# Designing a minibinder for Ichthyocystis dihydrofolate reductase

The target is dihydrofolate reductase from Ichthyocystis.

Target sequence: MLSMIACCSRNRVIGRDGKIPWRLPADLSFFKRKTMGSAVLMGRFTWESLGGYILSGRDMVVVTSLPKSMSPSGVNFVSSPEDAVILVNGAKPIFIMGGARLYAWGLIYAKDLFLTEIHEDYEGDVVFPALTDSWYECSREEGSEPYFEHKFDFVHYHNRSPLPVCGGRR

Starting binder sequence: DNAEQAYVLYDLASEHGLFSDKIAFIILDVVDETPVETVKGLIDAFKNGEDPKEVLERLKKLYEENQ

Backbone model:
């Protein structure tokens, strides 16, 4: 099972200067609950923003051109998102956690998107890509964070027509 | 309450220029896995003007102990 998980502003910002622009523990708690026991797939810049932090209870997979011999303990380097799917080999769910290039790939191949939508505009330099016509909203639940000044929802989108990963190999 | 404590720690770390995505994940795990009274002690240390970097190191040590 291949999914995406993200949090974006009303104007679709997901990052600013290599950081999450908001302070929203409820979203990180949701992320932890959804991804626990799964593989999490990220690009090199997302992995670098974690500063070497290992997400407890998740298998960390990083798409990078760096050699596998350079991967730190507890992290798996792969050269492509397709190789991450091969590495996990159906043993557990995979969640794409960013950045924008992996989300764009995931719009083609993932079955599900868990998108937290904040009801305010933020400044940022990275945005979540626009959903294609195959994606539709399955559910929407109002989030709660007593000290966060904006409303937000946890939204679940489903892809009607995910392409098979590795379907082009010959 | 755990949600309030996480938000307060995010805000305090940010005020002192110490907030990062790494620290956000660490704070969440510590708040989830550490007794409320111990987390309150960290919050009070920030508010009482203890060195923010030293308080952050105490938070990181709690995270490591919970692993």
């Amino acid at each position: 099972m291949l999914s995406m998980i993200a949090c974006c502003s009303r104007n679709r910002v997901i990052g600013r200067d290599g950081k999450i622009p908001w302070r929203l523990p409820a979203d990180l708690s949701f992320f932890k609950r959804k991804t626990m026991g799964s593989a999490v797939l990220m690009g090199r810049f997302t992995w670098e923003s974690l500063g070497g932090y290992i997400l407890s209870g998740r298998d960390m997979v990083v798409v990078t051109s760096l050699p596998k011999s350079m991967s730190p303990s507890g992290v798996n380097f792969v050269s492509s998102p397709e190789d991450a799917v091969i590495l996990v080999n159906g043993a557990k769910p995979i969640f794409i956690m960013g950045g924008a290039r992996l989300y764009a790939w995931g719009l083609i191949y993932a079955k599900d998107l868990f998108l937290t939508e904040i009801h305010e505009d933020y400044e940022g330099d990275v945005v979540f890509p626009a959903l294609t016509d195959s994606w539709y909203e399955c559910s929407r639940e109002e989030g709660s964070e007593p000290y966060f000044e904006h409303k937000f929802d946890f939204v679940h989108y489903h892809n009607r027509s995910p392409l098979p990963v590795c379907g082009g190999r010959r | 309450d755990n949600a309030e404590q996480a938000y307060v720690l995010y805000d305090l770390a940010s005020e002192h220029g110490l907030f990062s995505d790494k620290i956000a994940f660490i704070i969440l795990d510590v708040v989830d896995e550490t007794p409320v009274e111990t987390v309150k002690g960290l919050i009070d240390a920030f508010k009482n003007g203890e060195d923010p970097k030293e308080v952050l190191e105490r938070l990181k040590k709690l995270y490591e102990e919970n692993q």

All structures and binding outcomes here are computed predictions, and none has been measured.

## Ala6 to Phe

Q: Is mutating binder Ala6 to Phe predicted to strengthen or weaken binding?

A: Neither; predicted binding stays about the same. In the binder's first helix, Ala6 rests on target Pro25, and Phe also reaches target Leu28. Nearby, binder Tyr7 trades a backbone hydrogen bond with target Tyr147 for one with Arg23, while binder Tyr10 and Phe19 lose some packing. Gains and losses may cancel. The template, meaning the best design so far, keeps Ala6.

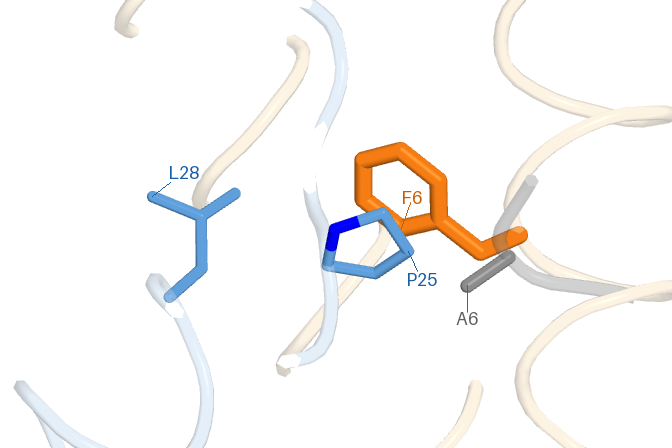
Binder Ala6 to Phe beside target Pro25 and Leu28, with the old side chain gray, the new one orange and target residues blue. Only one of the repeated predictions is pictured each time, with dashes for its possible hydrogen bonds; a bond that most other predictions lack is treated as absent in the text.

## Ala24 to Val

Q: Does Ala24 to Val tighten or loosen the binder's modelled grip?

A: It loosens it greatly, and no reliable bound arrangement emerges. Ala24, in the second helix, only grazes target Leu28. Valine is bulkier and less suited to helices, so it may disturb the binder's own packing. Ala24 stays.

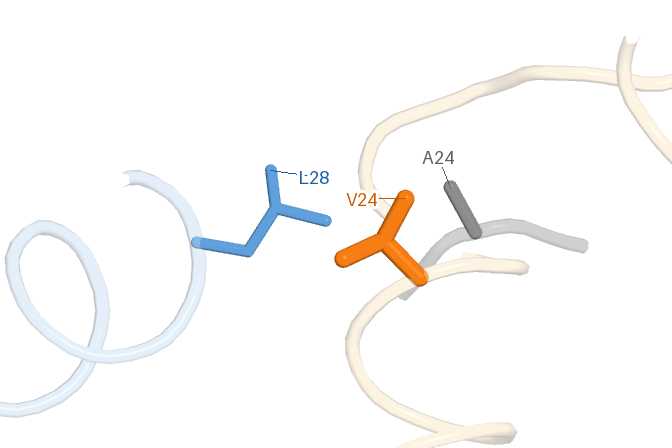
Ala24 to Val, with target Leu28.

## Phe25 to Ala

Q: Would Phe25 to Ala make a stronger or a weaker candidate?

A: Far weaker, the prediction says, and its placement on the target becomes uncertain. From the second helix, Phe25 packs against target Leu28, Phe31, Leu50, Tyr53 and Leu55. A methyl group cannot fill that hydrophobic space, so the mutation probably removes an anchor. Phe25 is retained.

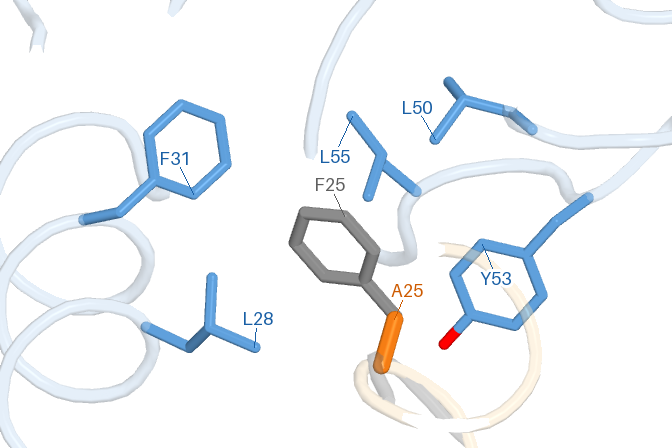
Phe25 to Ala, laid onto the template's pose, with target Leu28, Phe31, Leu50, Tyr53 and Leu55.

## Tyr10 to Met

Q: How does Tyr10 to Met stack up against the template on predicted binding?

A: Ahead of it. Tyr10, in the first helix, lies against target Arg23, Pro25 and Leu28. Met keeps only Arg23 and Pro25, so the contacts alone do not explain the gain. Its flexible, nonpolar chain may fit more comfortably than a rigid ring. Met10 enters the template.

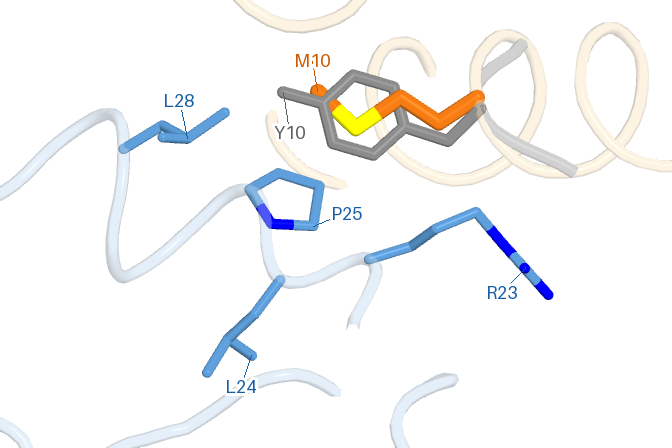
Tyr10 to Met, with target Arg23, Leu24, Pro25 and Leu28.

## Met10 to Gln

Q: Is Met10 to Gln expected to strengthen or weaken binding?

A: It is expected to weaken it. Gln touches the same target residues, Arg23 and Pro25, but brings a polar amide that finds no hydrogen bond across the interface. With the tyrosine result, this suggests that the site prefers a side chain both flexible and nonpolar. Met10 stays.

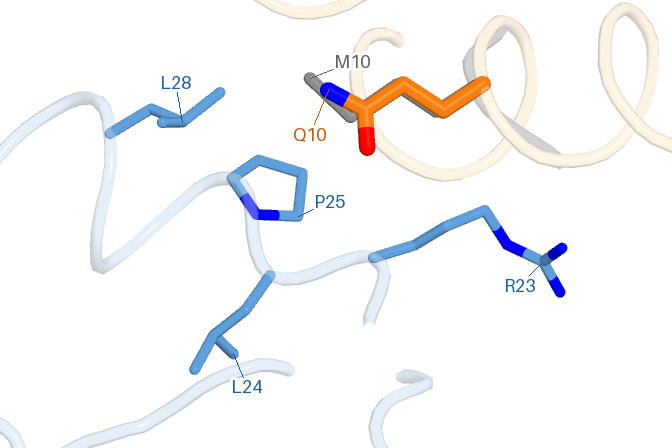
Met10 to Gln, with target Arg23, Leu24, Pro25 and Leu28.

## Asp21 to Asn

Q: Could you tell me whether Asp21 to Asn weakens or strengthens the predicted grip?

A: It strengthens it greatly. Asp21, in the second helix, packs against target Lys19 and Ile20 and hydrogen-bonds to the Ile20 backbone. Asn keeps all this and adds hydrogen bonds to the target's Gly18 backbone and Ser49, although binder Lys22 stops packing against target Gly51.

Unlike a charged carboxylate, an amide can donate hydrogen bonds as well as accept them, which plausibly suits this polar site. Asn21 is carried forward.

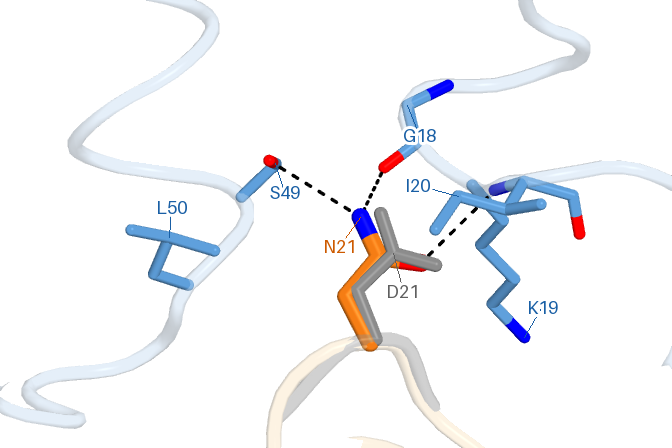
Asp21 to Asn, with target Gly18, Lys19, Ile20, Ser49 and Leu50.

## Asp32 to Tyr

Q: Would Asp32 to Tyr be a stronger or a weaker candidate for binding?

A: Weaker, by prediction. Asp32, further along the second helix, forms a salt bridge with target Lys32. Tyr gives this up and merely brushes target Ser29. Binder Lys22 regains its packing against target Gly51, apparently too little to repay the lost charge pair. The template keeps Asp32.

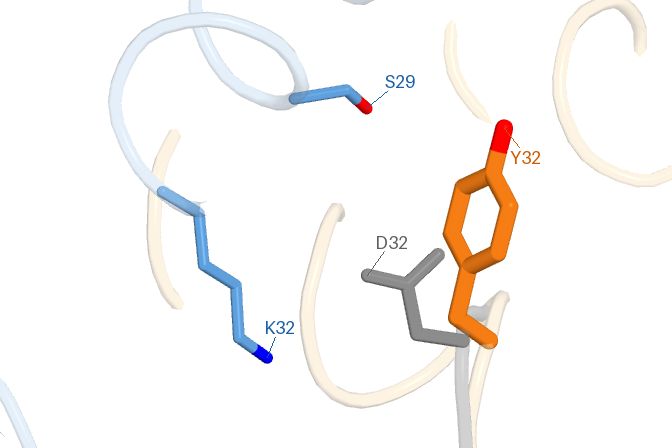
Asp32 to Tyr, with target Ser29 and Lys32.

## Tyr7 to Gln

Q: How does Tyr7 to Gln compare with the template on computed binding?

A: It comes out ahead. In the first helix, Tyr7 packs against target Arg23, Pro25 and Tyr147 and hydrogen-bonds to the Tyr147 backbone. Gln still lies against Pro25 and Tyr147 but bonds to the Arg23 backbone instead. A slimmer side chain may make that bond while fitting more easily between these target residues. Gln7 is adopted.

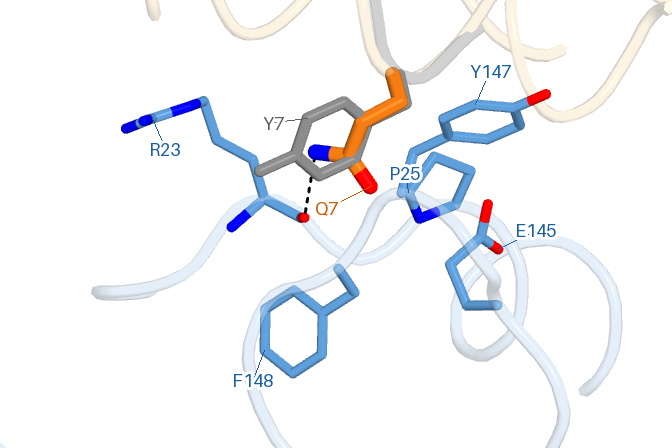
Tyr7 to Gln, with target Arg23, Pro25, Glu145, Tyr147 and Phe148.

## Gln67 to Ser

Q: Is Gln67 to Ser predicted to strengthen or weaken binding?

A: Neither; the prediction hardly moves. Gln67, the binder's last residue, only skims target Ser56, and Ser makes no lasting contact. This tail seems to contribute little, and Gln67 remains.

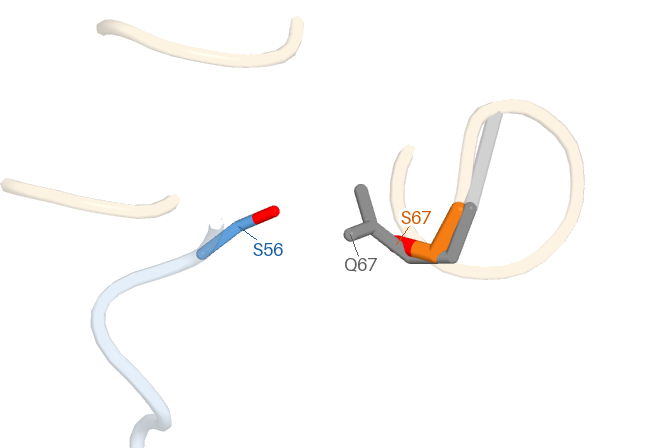
Gln67 to Ser, with target Ser56.

## Phe25 to Leu

Q: Does Phe25 to Leu weaken or strengthen the binder's expected hold?

A: It weakens it. Leu retains target Tyr53 but loses the ring's contacts with target Leu28, Phe31, Leu50 and Leu55. Together with the alanine candidate, this suggests that hydrophobic character needs to come with the size and shape to fill the space. Phe25 stays.

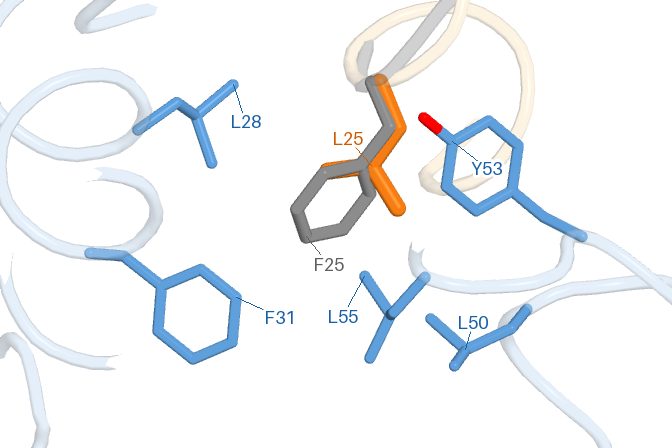
Phe25 to Leu, with target Leu28, Phe31, Leu50, Tyr53 and Leu55.

## Asp29 to Val

Q: Would Asp29 to Val give a stronger or a weaker binder?

A: A much weaker one in the model, which cannot place it with confidence. Asp29, a helical turn beyond Phe25, makes a salt bridge with target Lys32 and a hydrogen bond with target Tyr53. Valine can make neither, and its branching may also strain the helix. Asp29 is kept.

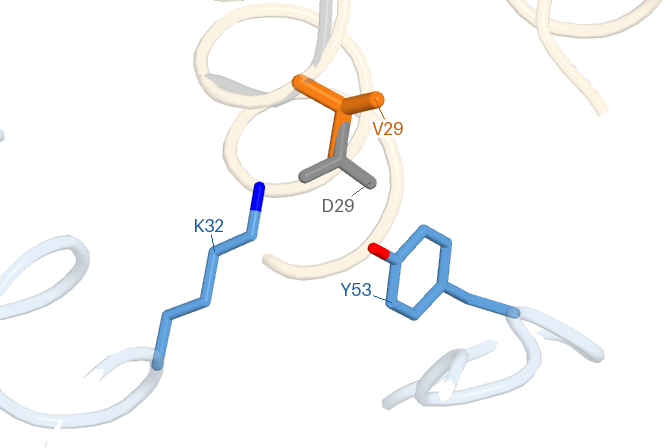
Asp29 to Val, laid onto the template's pose, with target Lys32 and Tyr53.

## Glu4 to Val

Q: How does Glu4 to Val stack up against the template?

A: Roughly level in predicted binding. Near the start of the first helix, Glu4 packs against target Tyr147 and hydrogen-bonds to it. Val loses the bond but packs against both Pro146 and Tyr147, which may be an even trade. Glu4 remains.

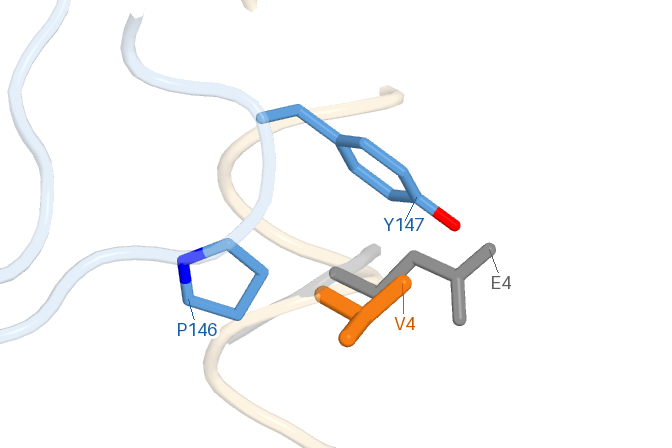
Glu4 to Val, with target Pro146 and Tyr147.

## Ser14 to Thr

Q: Is Ser14 to Thr predicted to strengthen or weaken binding?

A: It is predicted to weaken it. Ser14, in the first helix, both touches and hydrogen-bonds to target Arg23. Thr keeps the packing but loses the bond, perhaps because its extra methyl turns the hydroxyl away. The template keeps Ser14.

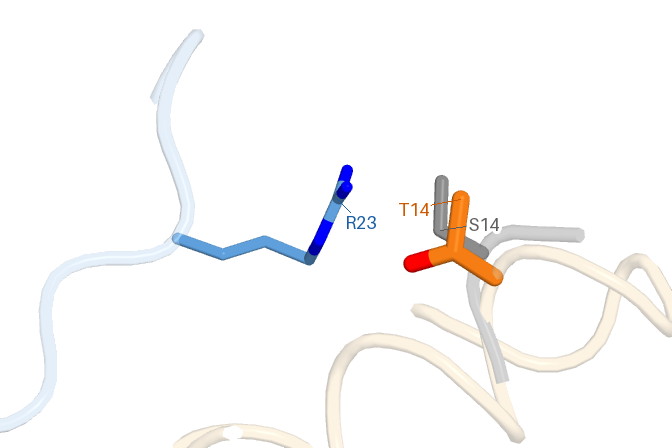
Ser14 to Thr, with target Arg23.

## Lys22 to Trp

Q: Could you say whether Lys22 to Trp loosens or tightens the computed grip?

A: It loosens it sharply. From the second helix, Lys22 lies along target Gly51 and Tyr53 and hydrogen-bonds to the Gly51 backbone. Trp packs against target Leu50 and Gly51, and binder Asn21 gains packing against target Ser49, but the Gly51 bond and the Tyr53 contact disappear. A broad ring seems a poor replacement for a slender chain with a donor at its tip. Lys22 stays.

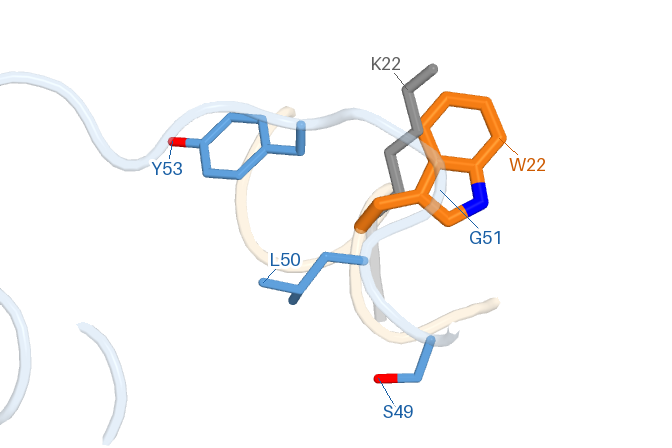
Lys22 to Trp, with target Ser49, Leu50, Gly51 and Tyr53.

## Ala3 to Leu

Q: Would Ala3 to Leu make a stronger or a weaker candidate?

A: Stronger, the prediction suggests. Ala3, early in the first helix, scarcely reaches target Glu145. The longer Leu settles against target Pro25 and Ala26, probably covering more nonpolar surface at no cost to other contacts. Leu3 joins the template.

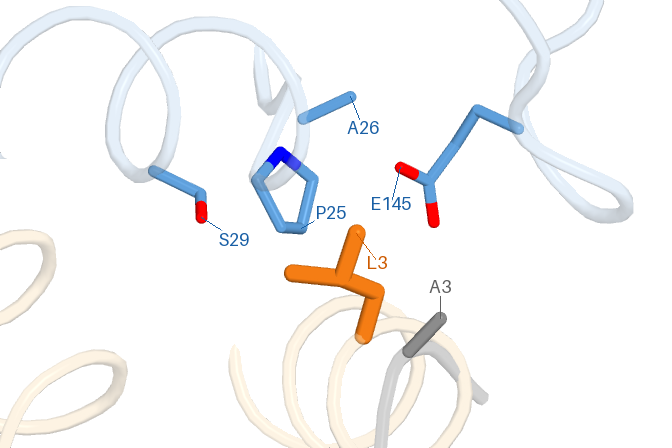
Ala3 to Leu, with target Pro25, Ala26, Ser29 and Glu145.

## Ala24 to Val on the updated template

Q: How does Ala24 to Val fare against the present template on predicted binding?

A: Far behind it. This time a bound arrangement emerges, with Val pressing on the target Leu28 that Ala only grazes, while binder Asn21 loses its packing against target Ile20. The extra bulk may nudge the second helix out of position, which would fit both valine candidates. Ala24 is retained.

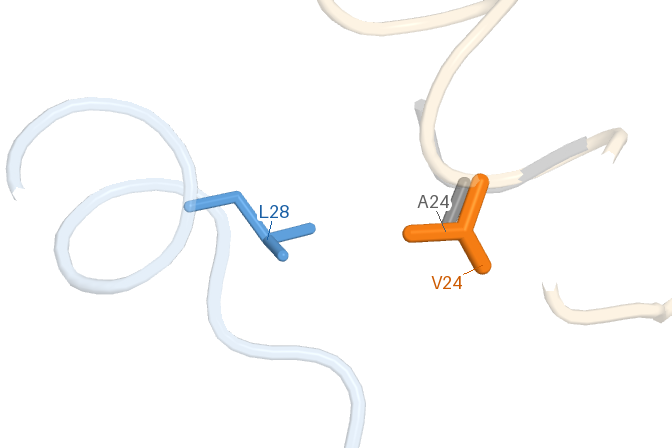
Ala24 to Val on the updated template, with target Leu28.

## Asn21 to Phe

Q: Is Asn21 to Phe expected to strengthen or weaken binding?

A: The model expects it to weaken binding. Phe packs against target Ile20, Ser49, Leu50 and Met97, and binder Lys22 gains contact with target Leu50 and Gly51. However, the hydrogen bonds to target Gly18, Ile20 and Ser49 vanish. As the aspartate comparison also suggests, well-matched polar bonding seems to matter most here. Asn21 stays.

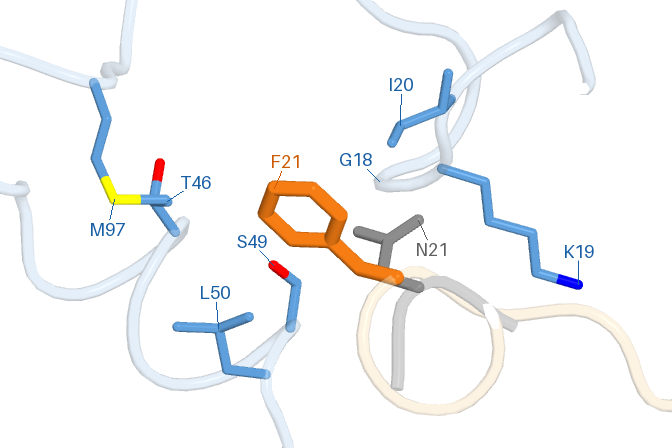
Asn21 to Phe, with target Gly18, Lys19, Ile20, Thr46, Ser49, Leu50 and Met97.

## Gln7 to Tyr

Q: Does Gln7 to Tyr weaken or strengthen the predicted grip?

A: It weakens it. Tyr again packs against target Arg23, Pro25 and Tyr147, and bonds to the Tyr147 backbone in place of the Arg23 backbone. The preference for Gln therefore holds with binder Leu3 present, and Gln7 is kept.

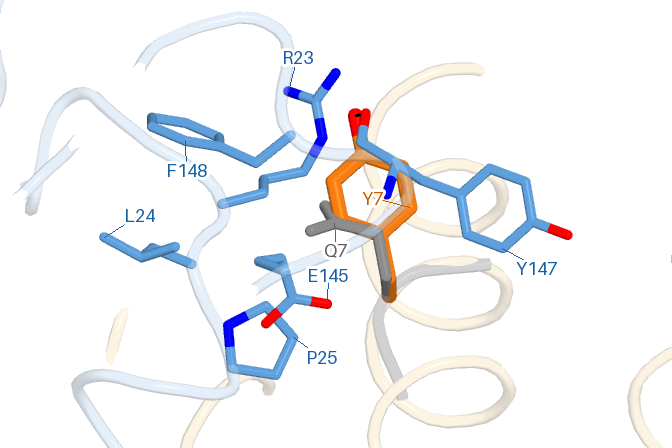
Gln7 to Tyr, with target Arg23, Leu24, Pro25, Glu145, Tyr147 and Phe148.

## Gln7 to Leu

Q: Would Gln7 to Leu be a stronger or a weaker candidate?

A: Weaker, as modelled. Leu touches target Arg23, Pro25, Glu145 and Tyr147, and binder Lys22 picks up packing against target Gly51. Yet a hydrocarbon side chain cannot bond to the Arg23 backbone. Since Gln outdoes both Leu and Tyr, its advantage probably combines modest size with a well-placed amide. Gln7 remains.

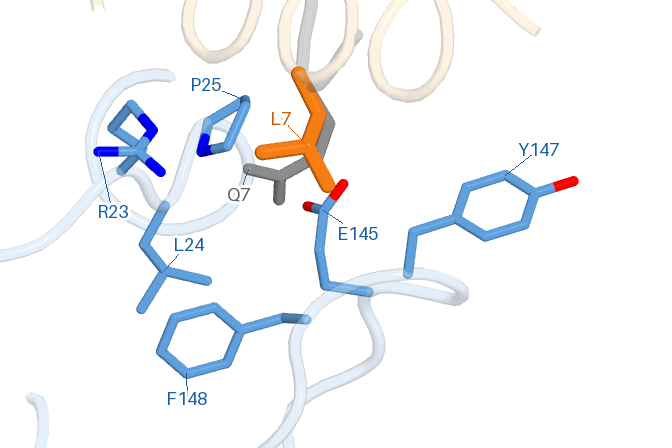
Gln7 to Leu, with target Arg23, Leu24, Pro25, Glu145, Tyr147 and Phe148.

## The final design

The best design carries Ala3 to Leu, Tyr7 to Gln, Tyr10 to Met and Asp21 to Asn. It is predicted to bind far better than the starting binder, and its interface is modelled with confidence.

Final sequence: DNLEQAQVLMDLASEHGLFSNKIAFIILDVVDETPVETVKGLIDAFKNGEDPKEVLERLKKLYEENQ

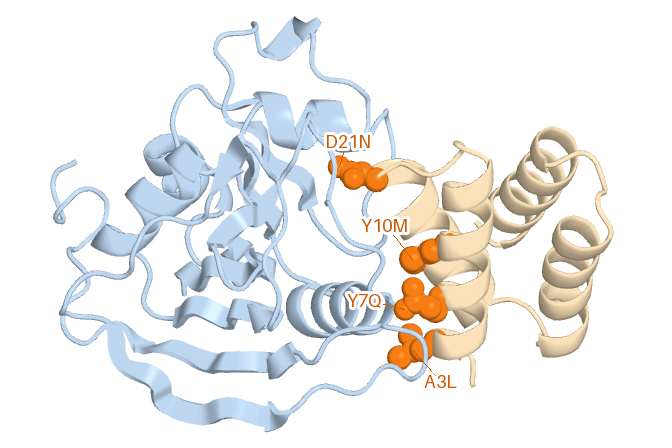
The whole final complex, with the target pale blue, the binder pale orange and the side chains that differ from the start shown as orange spheres.

## What this target wants from a binder

On the binder's second helix, the predictions favor a large aromatic at position 25, filling the space among target Leu28, Phe31, Leu50, Tyr53 and Leu55. Around it they favor specific polar partners: Asn21 for target Gly18, Ile20 and Ser49, Lys22 for the target Gly51 backbone, and Asp29 and Asp32 for target Lys32, with Asp29 also bonding to Tyr53. Binder Ile26 and Tyr63 pack against target Tyr53 too, and binder Leu28 against target Leu28, Ser29 and Lys32, though these positions are untested.

On the first helix, they favor nonpolar Leu3 and flexible Met10 around target Pro25, with Gln7 and Ser14 hydrogen-bonding to target Arg23. The untested binder Asp11 adds a salt bridge to that arginine. Positions 4 and 6 and the binder's final residue tolerate the mutations tried.

The predictions argue against shrinking Phe25, enlarging Ala24 to Val, or adding a methyl to Ser14. They also disfavor replacing the polar side chains at positions 7, 21, 22, 29 and 32 with hydrophobic or aromatic ones, even when the replacement touches more of the target.